Biochemist: A phenylalanine on one of the target's strands faces the helices of this 65-residue minibinder. The target is a nucleic acid-binding protein from Vigna, or possibly one domain of it.

Target sequence: MEPWQGLDVEEQDLESFVKRGNSSRTLIPGPAGNVQAAMINQDSEQPESTQKFALDIASATYERDFKSNPWLWAEQFIKFHGLLKEGKIANATQLGSCKCTTILPFVACIVKQCKPNGLGDMQIYIKDTSATVWASVHRKVLLNPEFGQDLTVGAVLLLHTVAAFSPRPRLCYVNITVRNIVKIFKADIC

Starting binder: MTDEEMERYVDRAIAETRRAFAAQGRDIGDVADQELMEAIRPYVEGLTEPEALDFFYRFMSRVND

Here is the predicted structure of the unmutated complex.
């Protein structure tokens, strides 16, 4: 069992952590370097060291995503406006709870990827603390002067009554239109 | 499936779905998203995951116009 199974770890975070460890030692690049890094962890002798490494990466990922400025602003917005039980973002509808085609009452999520889809819409990869799922964003959102410029990687979206399509178990696709958007907190908000 | 095949498949799905709702006296543009998404389920059951996502994006894009 790899030590990061079940943890929220992204490949780019793993690569960044390995590079920080390389600053004082020369490692072999690429796949051979990954094997060399694993051997070094075994030389520190304990499964606990390897598990700590995986937990450190997961903690860094969590801080980047859910302690970012736009996420903190989203928390304050929800609290100020009393939008969820006890004003807490943790009480938002979890993307991971989508097990069938349904309407999600209130979603708070970070944009991880944006990809124009050739139809004038945008495909985005949205993440909360429970899951990451693909979503469509209708072109009218992109053309909207209030929202269109802020819909970028790292932005946080607050959505209400948003449609989720689940064609199979473990698959959930979200469809986002202008009416679904409560607020966008742009990625570079201070 | 090629882009052309997918486009024709989506065109057919939209036409059939519009006709089904019109038979009920309803305009497809006024159908709630949840009901619309259930209507498209049969069209995606035989597709791969990338194809189902592509279908979903194309269908909802056209209907939400």
């Amino acid at each position: 069992m790899e030590p990061w199974q079940g943890l929220d770890v992204e490949e780019q975070d793993l690569e960044s952590f390995v590079k920080r460890g390389n600053s004082s030692r020369t490692l072999i690049p690429g796949p051979a370097g990954n094997v060399q890094a694993a051997m070094i962890n075994q030389d520190s002798e304990q499964p606990e060291s390897t598990q700590k490494f995986a937990l450190d990466i997961a903690s860094a990922t969590y801080e980047r995503d859910f302690k970012s400025n736009p996420w903190l602003w989203a928390e304050q917005f929800i609290k100020f406006h009393g939008l969820l039980k006890e004003g807490k973002i943790a009480n938002a509808t979890q993307l991971g709870s989508c097990k069938c085609t349904t309407i999600l009452p209130f979603v708070a999520c970070i944009v991880k990827q944006c990809k124009p889809n050739g139809l004038g819409d945008m495909q985005i990869y949205i993440k909360d603390t429970s899951a990451t799922v693909w979503a469509s964003v209708h072109r009218k959102v992109l053309l909207n002067p209030e929202f269109g410029q802020d819909l970028t990687v790292g932005a946080v979206l607050l959505l209400h009554t948003v449609a989720a399509f689940s064609p199979r178990p473990r698959l959930c696709y979200v469809n986002i239109t202008v009416r679904n958007i409560v607020k966008i907190f742009k990625a570079d908000i201070c | 499936m090629t882009d052309e095949e997918m486009e024709r498949y989506v065109d057919r799905a939209i036409a059939e779905t519009r006709r089904a709702f019109a038979a009920q006296g309803r305009d497809i543009g006024d159908v709630a998203d949840q009901e619309l998404m259930e209507a498209i389920r049969p069209y995606v059951e035989g597709l791969t995951e990338p194809e189902a996502l592509d279908f979903f994006y194309r269908f909802m894009s056209r209907v939400n116009d």

Structural biologist: All the structures are computed, as is every verdict on whether a swap helps, hurts or changes nothing; none is measured. Each trial is compared with the parent, the best design so far. Residues numbered above 100 belong to the target, and the others I name belong to the binder.

Biochemist: What happens to binding with M37A, in the binder's second helix?

Structural biologist: It is predicted to go down. Met37 lies against the target's Thr101, Ala163, Ala164 and Phe165, while alanine reaches only Phe165. In this parent, the lost packing probably matters. The starting design stays.

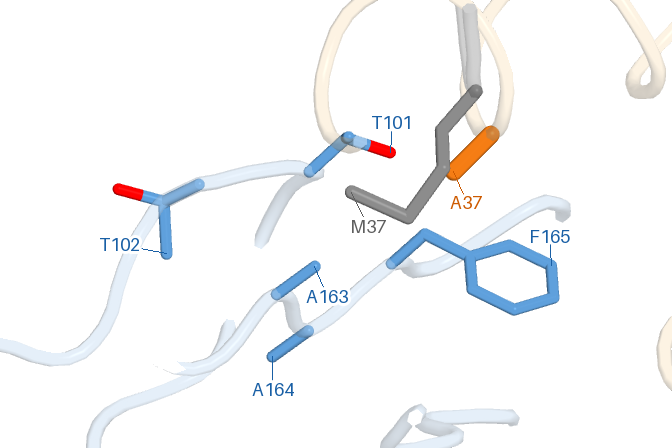
M37A near Thr101, Ala163, Ala164 and Phe165, with the old side chain gray, the new one orange and target residues blue. Here and below, any dashes link polar atoms that lie close in one sampled model; a bond that most other predictions lack is treated as absent in the text.

Biochemist: Does Q34V, in the same helix, make the association less stable?

Structural biologist: No, the modelled association becomes more stable. Glutamine touches the target's Thr102 and Ile103; valine keeps both and adds Thr101 and Ala163. A compact, branched hydrocarbon seems to suit this fairly nonpolar patch. Hydrogen bonds also appear from the binder's Glu38 to Thr101, Arg41 to the Pro167 backbone, and the Glu45 backbone to Arg168. Val34 is carried forward.

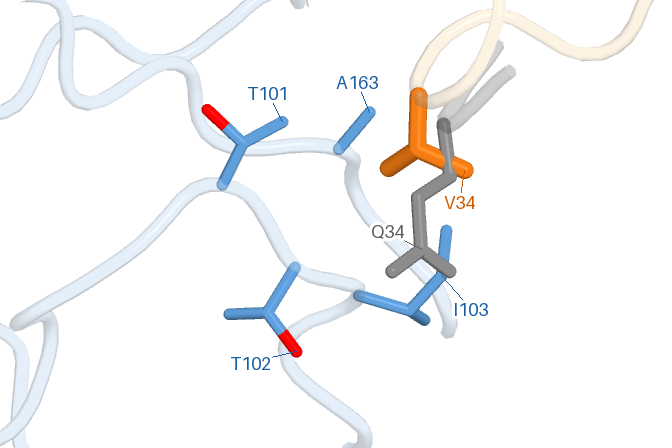
Q34V beside target residues Thr101, Thr102, Ile103 and Ala163.

Biochemist: I'm curious whether M37L holds the target more firmly than the parent does.

Structural biologist: No, about as firmly, by prediction. Leucine retains the target's Thr101 and Phe165 but gives up Ala163 and Ala164. The remaining hydrophobic contact appears sufficient, and Met37 stays.

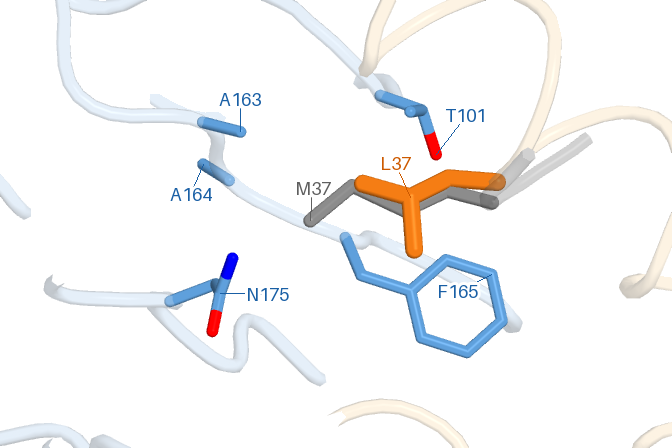
M37L with the target's Thr101, Ala163, Ala164 and Phe165.

Biochemist: What does F56I, in the third helix, do to binding?

Structural biologist: Predicted binding falls sharply. The Phe56 ring rests against the target's Phe165, Tyr173, Val174 and Asn175, and isoleucine loses the last two. It is hydrophobic too, but probably lacks the reach and flat face to span these strands.

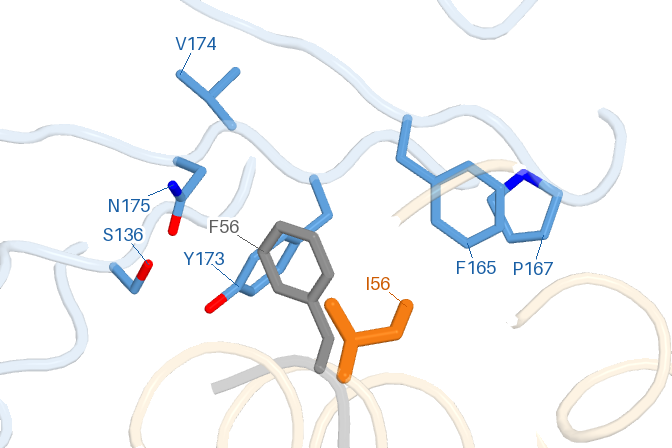
F56I among target residues Phe165, Tyr173, Val174 and Asn175.

Biochemist: Does V34A destabilize the complex?

Structural biologist: Yes, the computed complex is far less stable. Of valine's target partners, alanine keeps only Ile103, and hydrogen bonds from the binder's Asp33, Glu38 and Arg41 disappear. Valine's methyl groups may both fill the patch and help seat the helix.

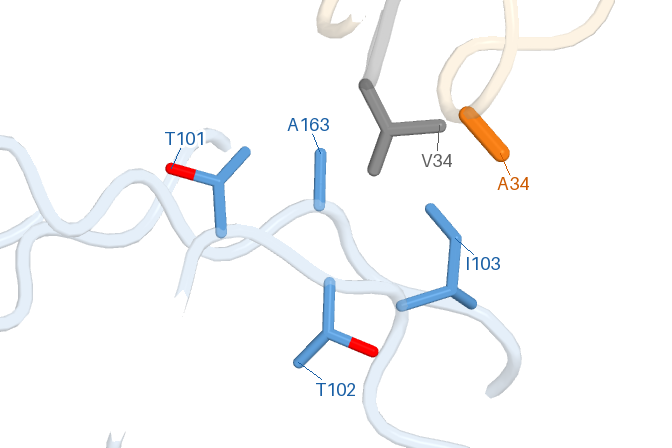
V34A facing the target's Thr101, Thr102, Ile103 and Ala163.

Biochemist: Is the target bound more firmly with F56T?

Structural biologist: No, much less firmly in the prediction. Threonine still meets the target's Phe165 and Tyr173 but, like isoleucine, misses Val174 and Asn175. The binder's Met37 picks up Asn175, apparently without making up for the ring.

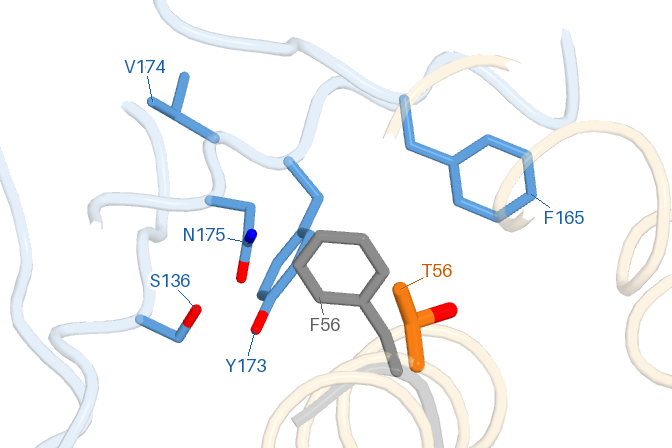
F56T alongside target residues Phe165, Tyr173, Val174 and Asn175.

Biochemist: How does binding respond to L53F, in the third helix?

Structural biologist: It is expected to go up. Leucine contacts the target's Trp134 and Tyr173; phenylalanine holds both and extends to Gln123 and Ala135. The larger ring plausibly covers this aromatic surface more fully. Phe53 joins Val34 in the parent.

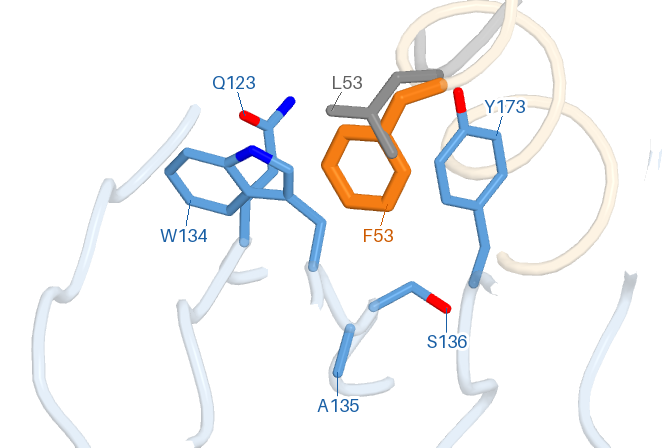
L53F with the target's Gln123, Trp134, Ala135 and Tyr173.

Biochemist: Does F56S make the association less stable?

Structural biologist: Yes, far less stable, as modelled. Serine touches the target's Phe165 and Tyr173 and even forms a hydrogen bond to Tyr173, but Val174 and Asn175 are lost again. That bond seems a poor trade for the surface a ring buries.

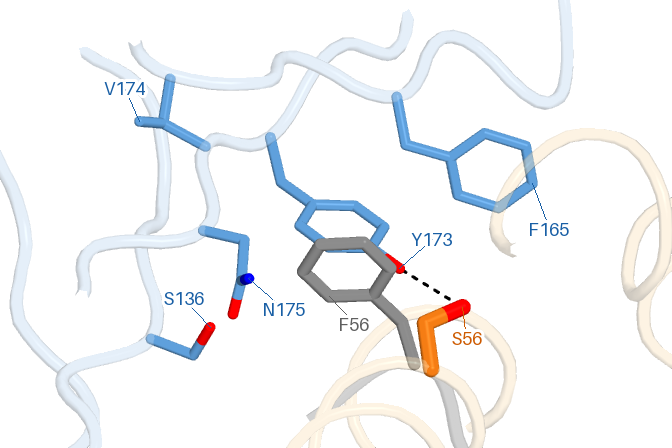
F56S near target residues Phe165, Tyr173, Val174 and Asn175.

Biochemist: I wonder whether N64Q, at the end of the third helix, gives a firmer hold.

Structural biologist: No, the predicted hold is about the same. Either amide hydrogen-bonds to the target's Asn175, so the extra length seems to offer little. The parent keeps Asn64.

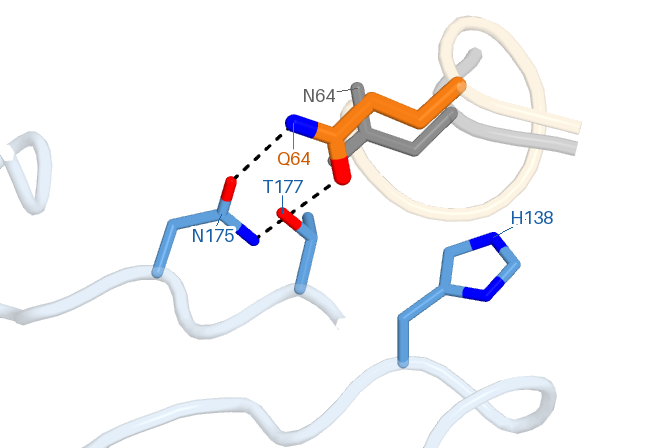
N64Q beside the target's His138, Asn175 and Thr177.

Biochemist: What happens with M37A now that the parent carries Val34 and Phe53?

Structural biologist: Computed binding roughly stays put. Alanine again keeps only the target's Phe165, a loss that hurt the starting design. Perhaps better packing elsewhere makes methionine less necessary, though the contacts don't settle it. A swap's effect can depend on its background. Met37 remains.

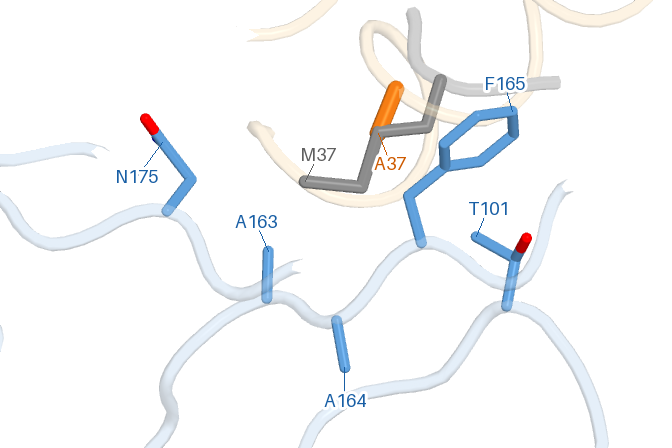
M37A with target residues Thr101, Ala163, Ala164 and Phe165.

Biochemist: Is the complex less stable with E49W, early in the third helix?

Structural biologist: Yes, predicted stability drops steeply. Both residues touch the target's Leu171 and bond to Tyr173 through their backbone, and tryptophan adds Trp134, so those contacts don't explain it. The target's Arg168 is nearby, and removing a negative charge beside it may be the cost.

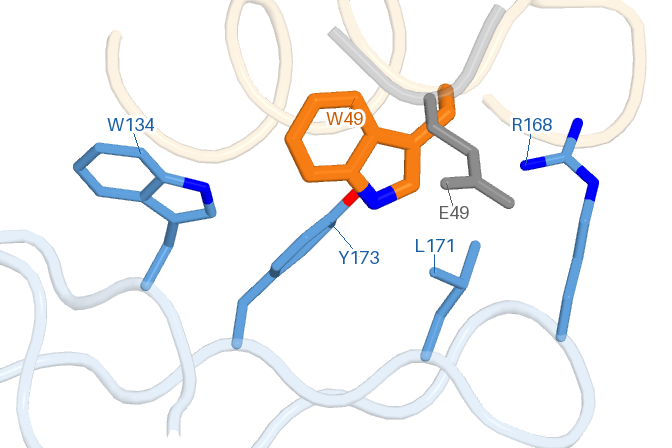
E49W among the target's Trp134, Arg168, Leu171 and Tyr173.

Biochemist: Does M37E leave the target more firmly bound?

Structural biologist: No, far less firmly in the model. Glutamate keeps the target's Thr101 and Phe165 and gains a hydrogen bond to Thr101, but loses Ala163 and Ala164, while the binder's Val34 loses Thr102 and Ala163. Since this parent tolerates alanine, the likelier problem is a charge placed against nonpolar surface, where it must shed water.

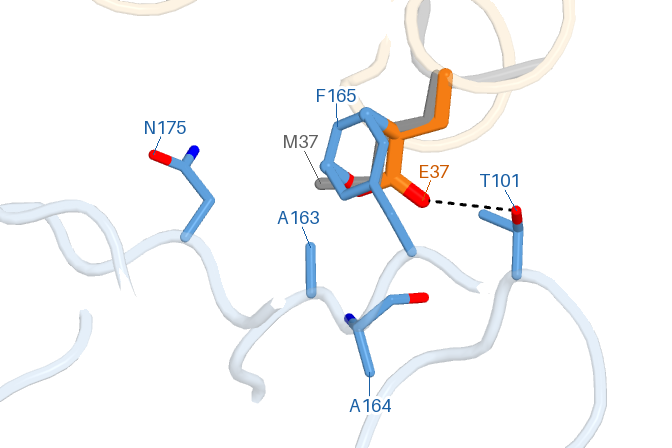
M37E facing target residues Thr101, Ala163, Ala164 and Phe165.

Biochemist: What becomes of binding with E49M?

Structural biologist: It is predicted to fall a long way. The contact with the target's Leu171 and the backbone bond to Tyr173 are unchanged, leaving no visible cause. Methionine and tryptophan differ in shape but are both neutral, which again suggests that glutamate's charge matters.

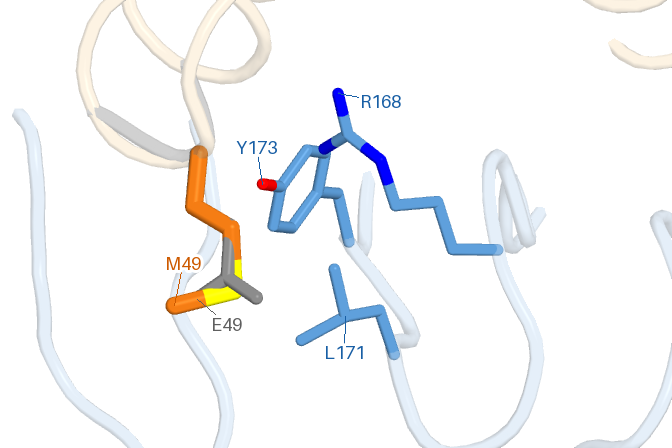
E49M near the target's Arg168, Leu171 and Tyr173.

Biochemist: Does V44M, in the second helix, loosen the association?

Structural biologist: Yes, it is computed to be less stable. Either side chain meets the target's Phe165, but with methionine the binder's Ile40 leaves that ring and Glu49 loses its backbone bond to Tyr173. The longer chain may disturb its neighbors' fit.

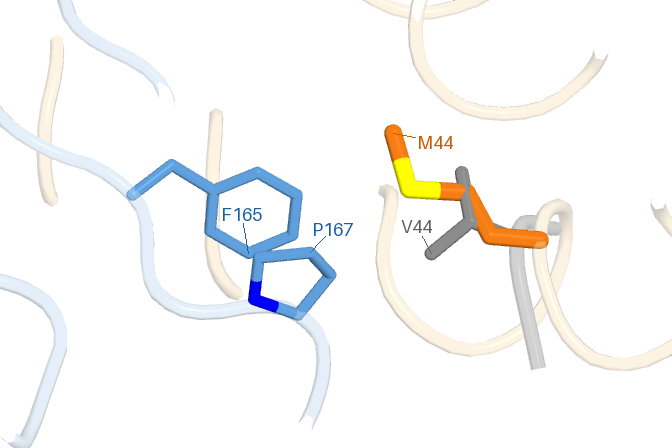
V44M beside target residues Phe165 and Pro167.

Biochemist: Would F53S grip the target more firmly than the parent?

Structural biologist: No, the expected grip is much weaker. Serine hydrogen-bonds to the target's Gln123 and still touches Tyr173, but no longer reaches Trp134 or Ala135. As at position 56, a small polar group seems unable to replace broad aromatic packing.

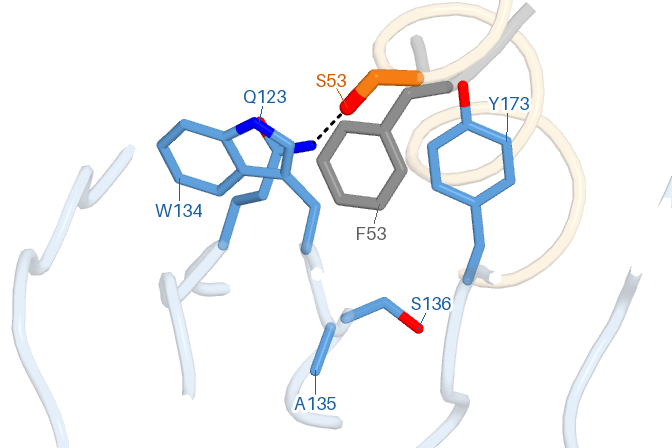
F53S with the target's Gln123, Trp134, Ala135 and Tyr173.

Biochemist: What happens to binding with R41V, in the second helix?

Structural biologist: It stays about level in the prediction. Arginine hydrogen-bonds to the target's Thr101 and the backbone of Ser166 and Pro167, and leans on Phe165. Valine keeps only Phe165, while the binder's Val44 gains Pro167. Those bonds may be worth little overall because water competes for them. Arg41 stays.

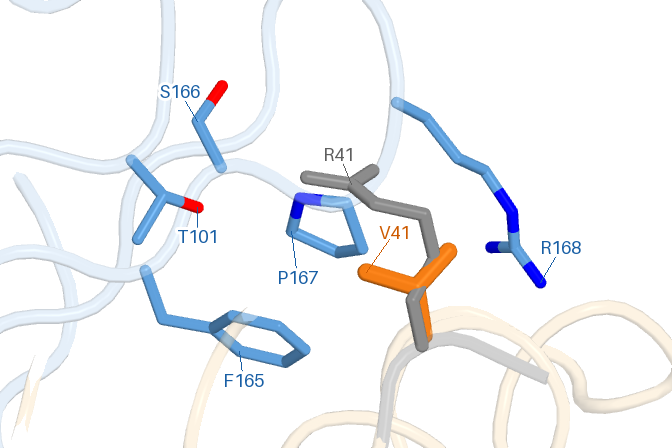
R41V alongside target residues Thr101, Phe165, Ser166 and Pro167.

Biochemist: Does Y57M, in the third helix, make the association less stable?

Structural biologist: No, it is predicted to become more stable. Methionine gives up tyrosine's hydrogen bond to the target's Asn117 but still lies against Asn117, Asp121, Gln123 and Ser136. Elsewhere, the binder's Met37 gains Asn175, Phe53 gains Ser136 and Arg58 gains Leu119, although Val34 loses Ala163 and backbone bonds to Arg168 and Tyr173 go. A flexible chain may let the helix settle better, but the contacts are mixed. Met57 is carried forward.

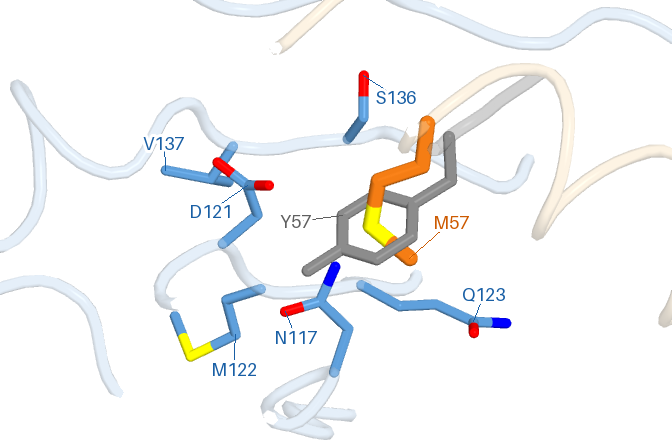
Y57M among the target's Asn117, Asp121, Gln123 and Ser136.

Biochemist: I'm curious whether M60W, further along that helix, binds the target more firmly.

Structural biologist: No, much less firmly, as computed. Tryptophan touches only the target's Asn175, just as methionine does. Some contacts form elsewhere, including backbone bonds to Arg168, but the binder's Met37 loses Asn175, Ile40 loses Phe165 and Phe53 loses Ser136. The bulky ring may push the surrounding packing apart, and Met60 is retained.

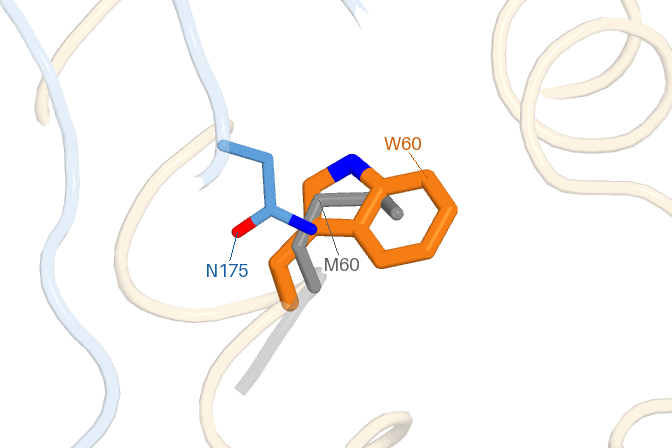
M60W next to target residue Asn175.

Biochemist: Which design comes out best overall?

Structural biologist: The one combining Q34V, L53F and Y57M. It is predicted to bind far better than the start, and its interface is modelled with confidence.

Its sequence: MTDEEMERYVDRAIAETRRAFAAQGRDIGDVADVELMEAIRPYVEGLTEPEAFDFFMRFMSRVND

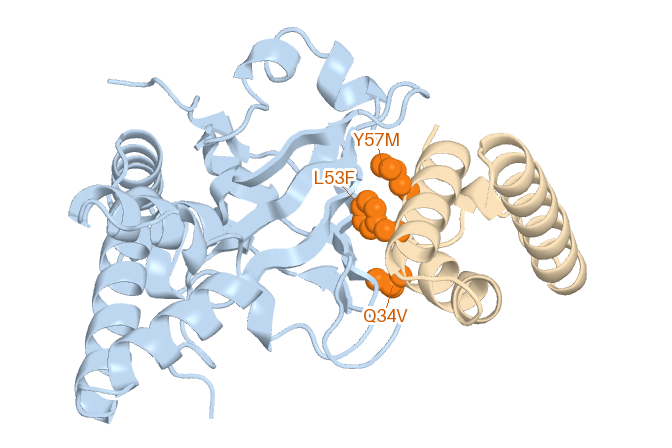
The whole final complex, with the target pale blue, the binder pale orange and the side chains changed by Q34V, L53F and Y57M as orange spheres.

Biochemist: So what does this target want from a binder?

Structural biologist: The predictions favor aromatic rings on its strands: binder Phe56 against Phe165 and Tyr173 through Asn175, and Phe53 against Trp134 and Tyr173. Around them, they favor valine at 34 for the patch from Thr101 to Ile103, valine over methionine at 44, and methionine over tyrosine at 57. Position 37 suits a nonpolar residue, with size apparently mattering less once other packing improves. Glutamate is preferred at 49, plausibly for the salt bridge it makes with the target's Arg168 in the final model. Positions 41 and 64 each tolerate the one alternative tried.

They argue against shrinking 34, 53 or 56, putting a negative charge at 37, removing the one at 49, or placing tryptophan at 60. They also disfavor trading well-fitted nonpolar packing for a new hydrogen bond.